Side-chain swaps in a nanobody against a DUF1830 protein

The starting design was a nanobody (VHH) of 112 residues, and the target was a DUF1830 domain-containing protein from an unclassified Pseudanabaena, possibly just one domain of it. All structures here, and all changes in binding, came from computation and not from measurement.

Target sequence: MSKRCLCQYRNLERSVRVVRAASDKNCYIERSVFPQQYFVFWATRDTTLEVFSSLSAHLLLEDRISCDRLEVGEGDRDVF

Starting nanobody: EVQLVESGGGLVQAGGSLRLSCVASGISLEEEMMAWYRQPPGNERDWVATIPDDRRLYADSVKGRFTVSRDNAKNTLYLQMNSLEPEDTATYYCWDQDSDIWGQGTLVTVSS

Modelled complex:
């Protein structure tokens, strides 16, 4: 059984990024993430998040990030 | 067929409270990654809160004021919004990651 972890990506650049992630459940996730915004998602640790910049009508791959490096710690747990 | 329907939006004065509901059909919410997003007038949709298993994550702008929860018996996701500010004015959407389905949204207007 694949164990999923809670992942967080933040776009630290000044222009929009398009991110793509595939889950083990055969889900395809593609999102535009604007400067300083977050994308919070559920993925296995071996899932790769591909980060693209948009130039004219083309997407240019800027980074490939293993989702285990995006894992959210136990920070914002509801007290109740 | 998966369907999400938001409700509970409306006009409220600053400092007030509202509770939004997102009722799901065609999918059980019990093990789903669900989130609330909001789209202020003239701006892009922005993340508000995410509820995975037993954890809850919030955007810094709403932390301490908003609480996300779910009621598995009613298959419903909630967003309790307290101490509302005019900057919270937006259409609020719920989102299910596995289906990549959004609701139609519910408008919240906070007046000063």
């Amino acid at each position: 059984m694949s164990k999923r972890c809670l992942c967080q990506y933040r776009n630290l650049e000044r222009s929009v990024r398009v991110v793509r992630a595939a889950s083990d459940k055969n889900c395809y996730i593609e999102r535009s993430v604007f400067p300083q915004q977050y994308f919070v998602f559920w993925a296995t640790r071996d899932t790769t998040l591909e980060v693209f910049s948009s130039l004219s009508a083309h997407l240019l791959l800027e980074d490939r990030i293993s989702c285990d490096r995006l894992e959210v710690g136990e920070g914002d747990r509801d007290v109740f | 067929e998966v369907q999400l329907v938001e409700s509970g939006g409306g006009l409220v004065q600053a400092g007030g409270s509202l509770r939004l509901s997102c009722v799901a059909s065609g999918i059980s919410l019990e093990e789903e990654m669900m989130a609330w997003y909001r789209q202020p007038p003239g701006n892009e949709r922005d993340w508000v809160a995410t509820i995975p298993d037993d954890r809850r994550l919030y955007a810094d702008s709403v932390k301490g004021r908003f609480t996300v929860s779910r009621d598995n018996a009613k298959n419903t996701l909630y967003l309790q919004m307290n101490s509302l500010e005019p900057e919270d004015t937006a259409t609020y959407y719920c989102w299910d990651q596995d289906s990549d389905i959004w609701g139609q949204g519910t408008l919240v207007t906070v007046s000063s």

The starting design could not be placed on the target with any confidence, so there were no dependable contacts to describe. Each candidate was made from the template, meaning the best design up to that point, and compared with it. Residues are numbered sequentially along each chain, not by an antibody scheme, and every swap is in the binder.

Candidate 1 was Q97T, in CDR3. If this swap were made, binding to the target would probably be compromised. Threonine is shorter than glutamine and branches next to the backbone, but neither version had a reliable pose, so no contact could account for the drop. The starting design remained the template.

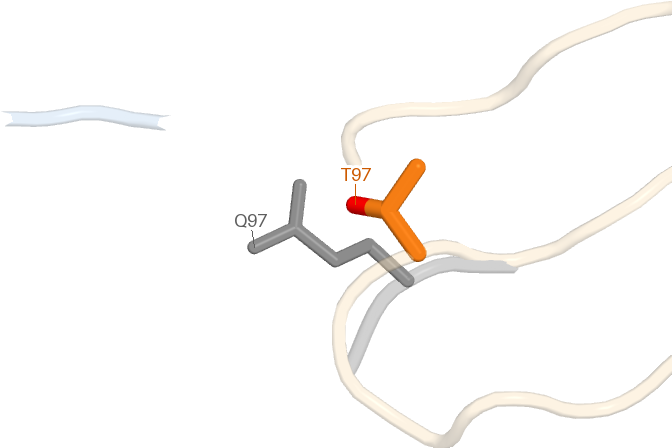
Q97T, with the old binder laid onto the new pose and no target residue near enough to draw; in close-ups the old side chain is gray, the new one orange and target residues blue. Throughout, dashed lines are the polar contacts of just the one model drawn; only those that persist from model to model count as bonds in the text.

Candidate 2 was Y58H, in CDR2. Its predicted affinity stayed about level with the template's. The tyrosine had no dependable placement, and the smaller, more polar histidine ring made no lasting contact with the target. The swap was not kept.

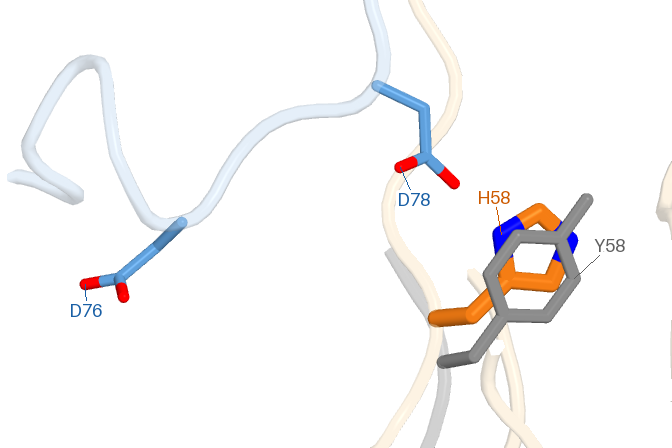
Y58H, with target residues D76 and D78.

Candidate 3, M33L in CDR1, was predicted to leave the binder better able to bind the target. Where the methionine version had no settled position, L33 packed against target F41 and W42, neighbouring aromatic residues on a strand. Leucine is hydrophobic like methionine but more compact and less flexible, which may have given those rings a better-defined surface to rest on. M33L became the template.

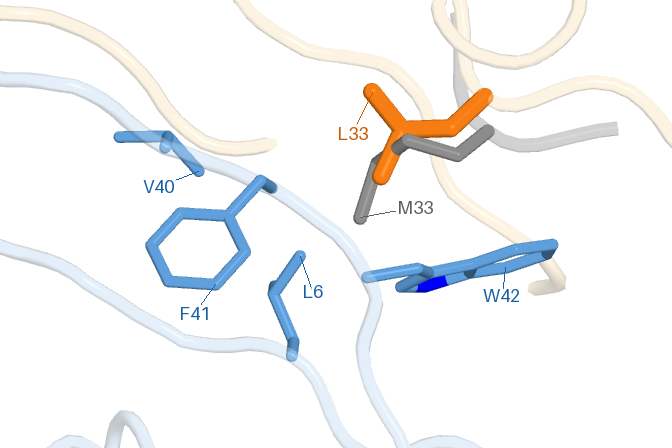
M33L, with target residues L6, V40, F41 and W42.

Candidate 4 returned to CDR3 with Q97N. This swap would probably weaken binding. In the template, Q97 lay against target F41 and W42 and hydrogen-bonded to the backbone of W42. With asparagine, the binder could no longer be placed reliably. The amide group is the same but its tether is one carbon shorter, so the likely problem was reach, which would also fit the earlier result with threonine. Q97 stayed.

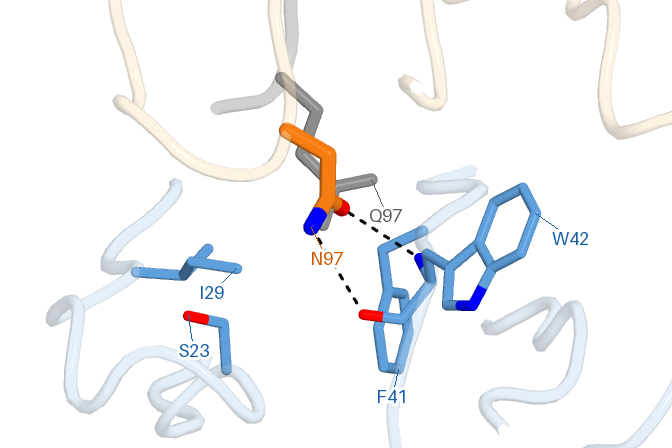
Q97N, with target residues S23, I29, F41 and W42.

Candidate 5 was L33I, in CDR1. Its predicted affinity sank far below the template's. L33 had packed against target F41 and W42, whereas the isoleucine version had no dependable pose. The two residues have the same atoms and similar hydrophobicity, but isoleucine branches at the beta carbon, next to the backbone. The site therefore seemed to select for shape as well as greasiness, and L33 was retained.

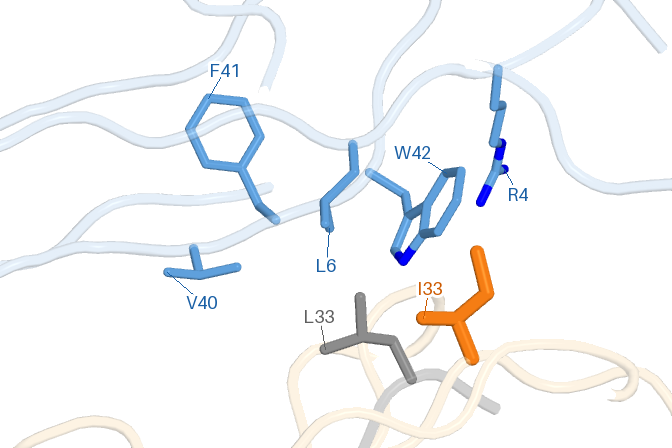
L33I, with target residues R4, L6, V40, F41 and W42.

Candidate 6, R56W in CDR2, was expected to leave the binder less able to bind. R56 had only grazed target F80, at the end of the target chain. Tryptophan might in principle stack on a phenylalanine, but this candidate had no trustworthy pose. So faint an original contact did not explain the loss, and the template was unchanged.

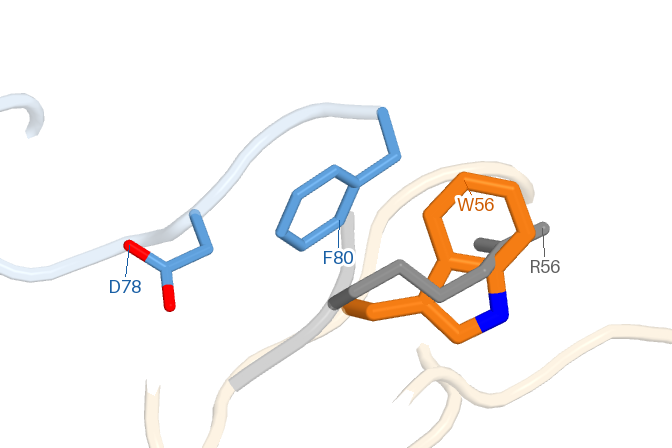
R56W, with target residues D78 and F80.

Candidate 7 was L33I+D98N, in CDR1 and CDR3. If both swaps were made, binding would probably be severely compromised. In the template, L33 sat against target F41 and W42, and binder D98 formed a salt bridge with target R4. Neutral asparagine cannot form that bridge, and the candidate as a whole could not be placed with confidence. L33I had already done comparable damage alone, so this said little about D98N. Neither swap was kept.

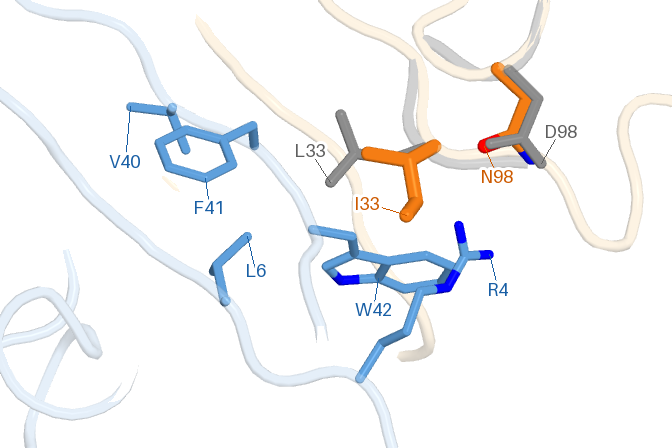
L33I+D98N laid onto the earlier design's pose, with target residues R4, L6, V40, F41 and W42.

Candidate 8 was P52F+D53W, at adjacent positions in CDR2. Its predicted affinity rose far above the template's. P52 had packed against target L6 and W42, and F52 kept those partners while offering them a much larger, aromatic surface. D53 had leaned on target W42, but W53 found no consistent partner. Elsewhere, binder R55 gained a salt bridge with target D78, and binder D98 lost its bridge to target R4.

Fuller packing against the hydrophobic L6 and W42 was a plausible reason for the gain. The swaps arrived together, though, and removing the aspartate or reshaping the loop could also have contributed. Both went into the template, alongside M33L.

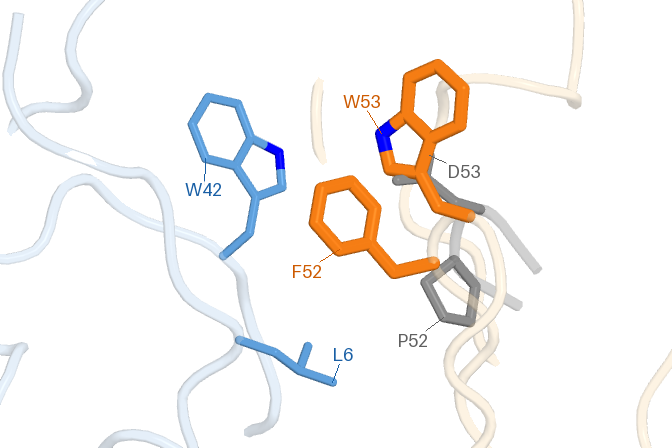
P52F+D53W, with target residues L6 and W42.

Candidate 9, R55K in CDR2, was predicted to leave the binder about as able to bind as before. R55 had packed against target L6 and D78 and formed a salt bridge with D78. Lysine kept only the packing on L6. The bridge thus appeared to be worth little, as is common for charge pairs exposed to water. The template kept R55.

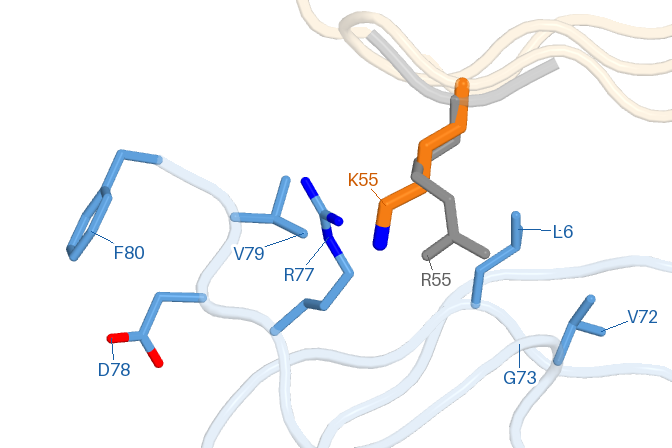
R55K, with target residues L6, V72, G73, R77, D78, V79 and F80.

Candidate 10 was W53E, in CDR2. This swap would probably improve binding. The tryptophan had made no sustained contact, while E53 formed a salt bridge with target R4. Other contacts gathered at the same arginine: binder F52 now packed against it, and binder E31 made a backbone hydrogen bond to it. Binder R55 exchanged its bridge with target D78 for a hydrogen bond to the backbone of target G73.

The original aspartate at this position carried the same charge but had not paired with R4. Glutamate's extra carbon may have supplied the reach, although position 52 had also changed in the meantime. W53E was carried forward, giving a template with L33, F52 and E53.

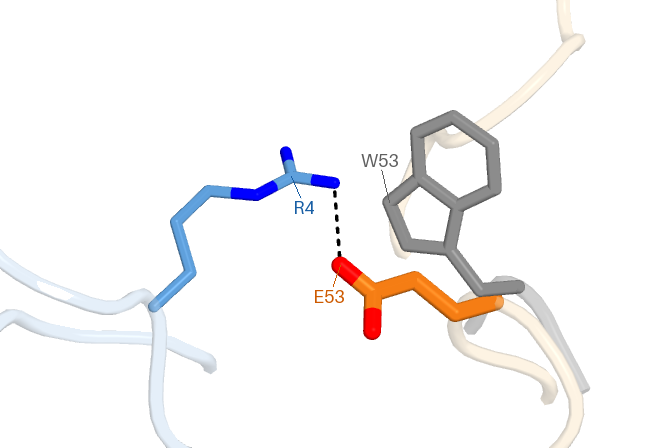
W53E, with target residue R4.

Candidate 11 was L57M+Y58F, both in CDR2. Its affinity probably stayed level with the template's. M57 packed against target L6, V40 and V72, just as L57 had, which suggested that this aliphatic patch accepted either hydrophobic shape. Y58 had only brushed target D78, and F58, lacking the hydroxyl, made no regular contact. As with the earlier histidine, position 58 seemed to matter little. The pair was not adopted.

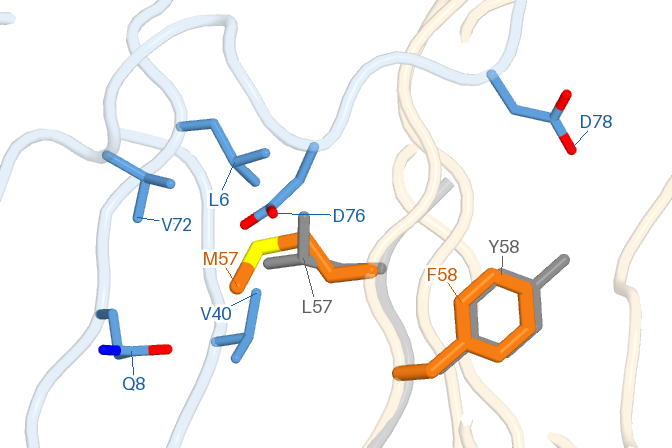
L57M+Y58F, with target residues L6, Q8, V40, V72, D76 and D78.

Candidate 12, F52R+R56K in CDR2, was expected to leave the binder less able to bind. F52 had packed against target R4, L6 and W42, and R52 kept only W42. R56, which in this template rested on target F80, gave way to a lysine that just skimmed target D78. Binder E31 and E53 both lost their bonds to target R4, and binder D98 lost a hydrogen bond to target W42. Fresh packing of binder R55 on target E74, and of binder Q97 on target I29, evidently did not compensate.

A positive charge placed beside R4 could have driven that side chain away, but this candidate alone could not separate the two swaps. Both were dropped.

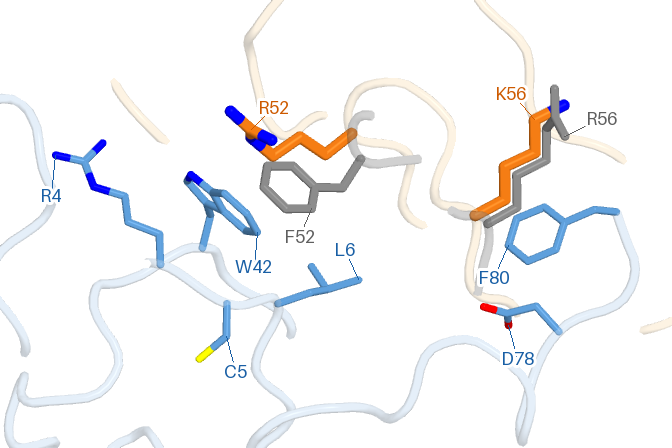
F52R+R56K, with target residues R4, C5, L6, W42, D78 and F80.

Candidate 13 was F52N, in CDR2. If this swap were made, binding would probably be greatly compromised. Asparagine still touched target W42 but lost the phenylalanine's packing on R4 and L6. The bonds from binder E31 and E53 to target R4 disappeared again, as did a backbone hydrogen bond from framework R45 to target Q37. Binder D98 regained its salt bridge with R4, to no apparent rescue.

Asparagine is neutral, so charge repulsion was not needed to disrupt this site. The reading that fitted proline, arginine and asparagine alike was that position 52 needed a large hydrophobic face to cover L6 and W42 and support R4. F52 stayed.

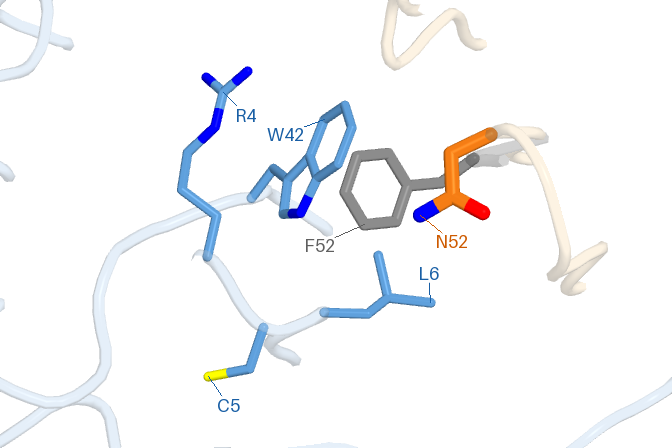
F52N, with target residues R4, C5, L6 and W42.

Candidate 14 was R56N+W95Y, in CDR2 and CDR3. Its predicted affinity fell far below the template's. W95 had packed against target R31 and F39, and Y95 replaced that packing with a hydrogen bond to R31. N56 lost the arginine's contact with target F80 and found no stable substitute. Hydrogen bonds from binder D46 to target Q37 and from binder R55 to the backbone of target G73 also went.

Tryptophan's broad ring suits both an arginine and a phenylalanine, and a hydrogen bond may have been a poor trade for that surface. The share owed to R56N remained unknown, and the template was unchanged.

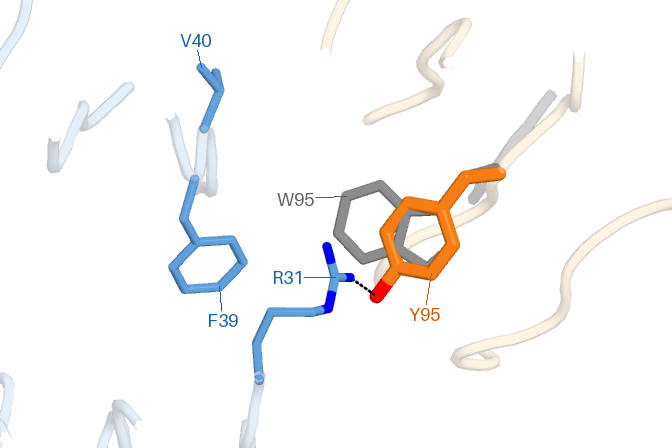
W95Y, with target residues R31, F39 and V40.

Candidate 15, L33V+D98F in CDR1 and CDR3, was predicted to leave the binder far less able to bind. The template had L33 against target F41 and W42 and D98 hydrogen-bonded to W42, while the candidate had no reliable pose. Valine is beta-branched like isoleucine and smaller still, so the result fitted the earlier sensitivity at position 33. Phenylalanine also could not make the aspartate's hydrogen bond, and either swap might have been responsible. Neither was kept.

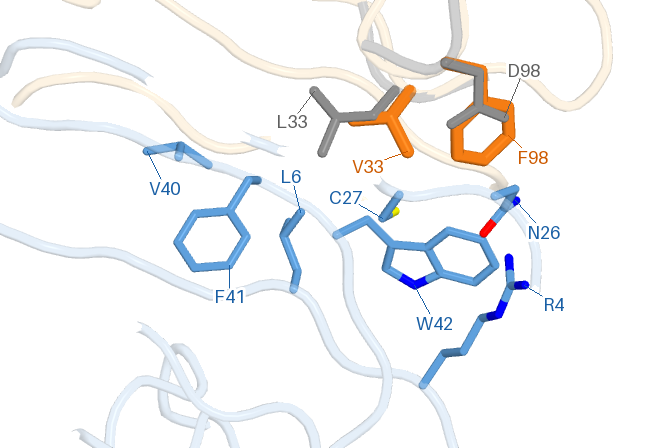
L33V+D98F, with target residues R4, L6, N26, C27, V40, F41 and W42.

Candidate 16 was W95Q+Q97L, both in CDR3. Together these swaps would probably weaken binding severely. W95 had covered target R31 and F39, and Q97 had combined packing on target F41 and W42 with its hydrogen bond to the W42 backbone. After the swaps, no dependable placement remained. Glutamine lacks the ring at 95 and leucine lacks the amide at 97, so both positions lost chemistry that had seemed useful, though the blame could not be divided. The template stood.

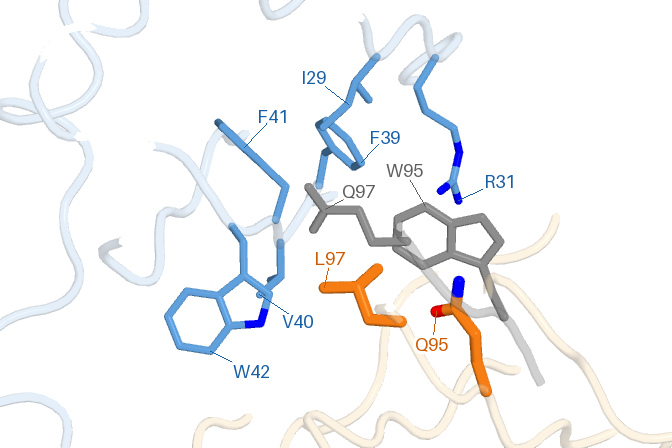
W95Q+Q97L, with target residues I29, R31, F39, V40, F41 and W42.

Candidate 17 was R56K alone, in CDR2. Its predicted affinity stayed about level with the template's. The arginine's packing on target F80 gave way to a glancing contact with target V79, and the hydrogen bond from binder D46 to target Q37 was lost. Neither interaction therefore seemed essential. Since R56K was tolerated on the same template, the loss in candidate 12 most likely came from F52R. The swap was not adopted.

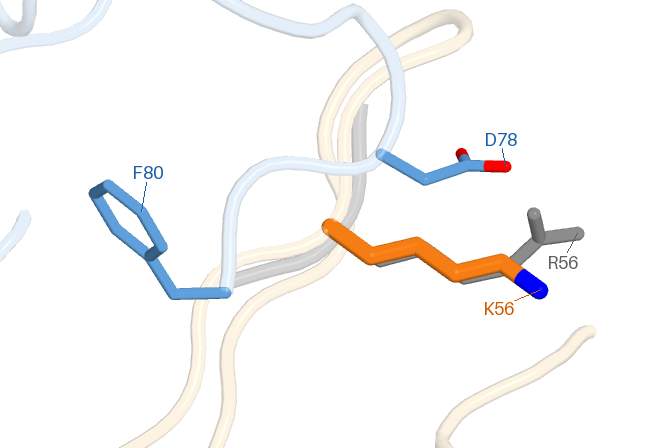
R56K, with target residues D78 and F80.

The best design overall was candidate 10, which differed from the start by M33L+P52F+D53E. It was predicted to bind far better than the starting design, and its modelled interface was a confident one.

Final nanobody: EVQLVESGGGLVQAGGSLRLSCVASGISLEEELMAWYRQPPGNERDWVATIFEDRRLYADSVKGRFTVSRDNAKNTLYLQMNSLEPEDTATYYCWDQDSDIWGQGTLVTVSS

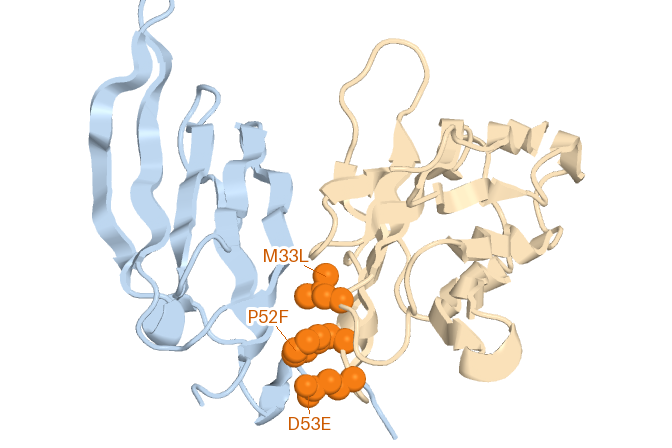
The whole final complex, with the target pale blue, the binder pale orange and the side chains that differ from the start as orange spheres.

The predictions favored a binder that covered the hydrophobic residues on the target's strands with well-fitted side chains. Target F41 and W42 were best met by leucine at binder position 33 and by glutamine at 97, long enough to reach the W42 backbone, with D98 adding a hydrogen bond to W42. At 52 the preference was for phenylalanine, spanning target R4, L6 and W42, with glutamate at 53 to pair with R4. Target L6, V40 and V72 accepted leucine or methionine at 57. Tryptophan at 95 lay against target R31 and F39 and appeared worth keeping, although it was never changed alone.

The framework also took part in the model, with binder Y37 and W102 at target R31, W47 on target Y38 and V40, E44 on target F34, and R45 and D46 at target Q37, but none of these positions was varied. There was more freedom near the target's tail, where lysine at 55 or 56 and histidine or phenylalanine at 58 made little predicted difference, though tryptophan at 56 was disfavored. The predictions argued against beta-branching at 33, shorter side chains at 97, and polar or positively charged residues at 52.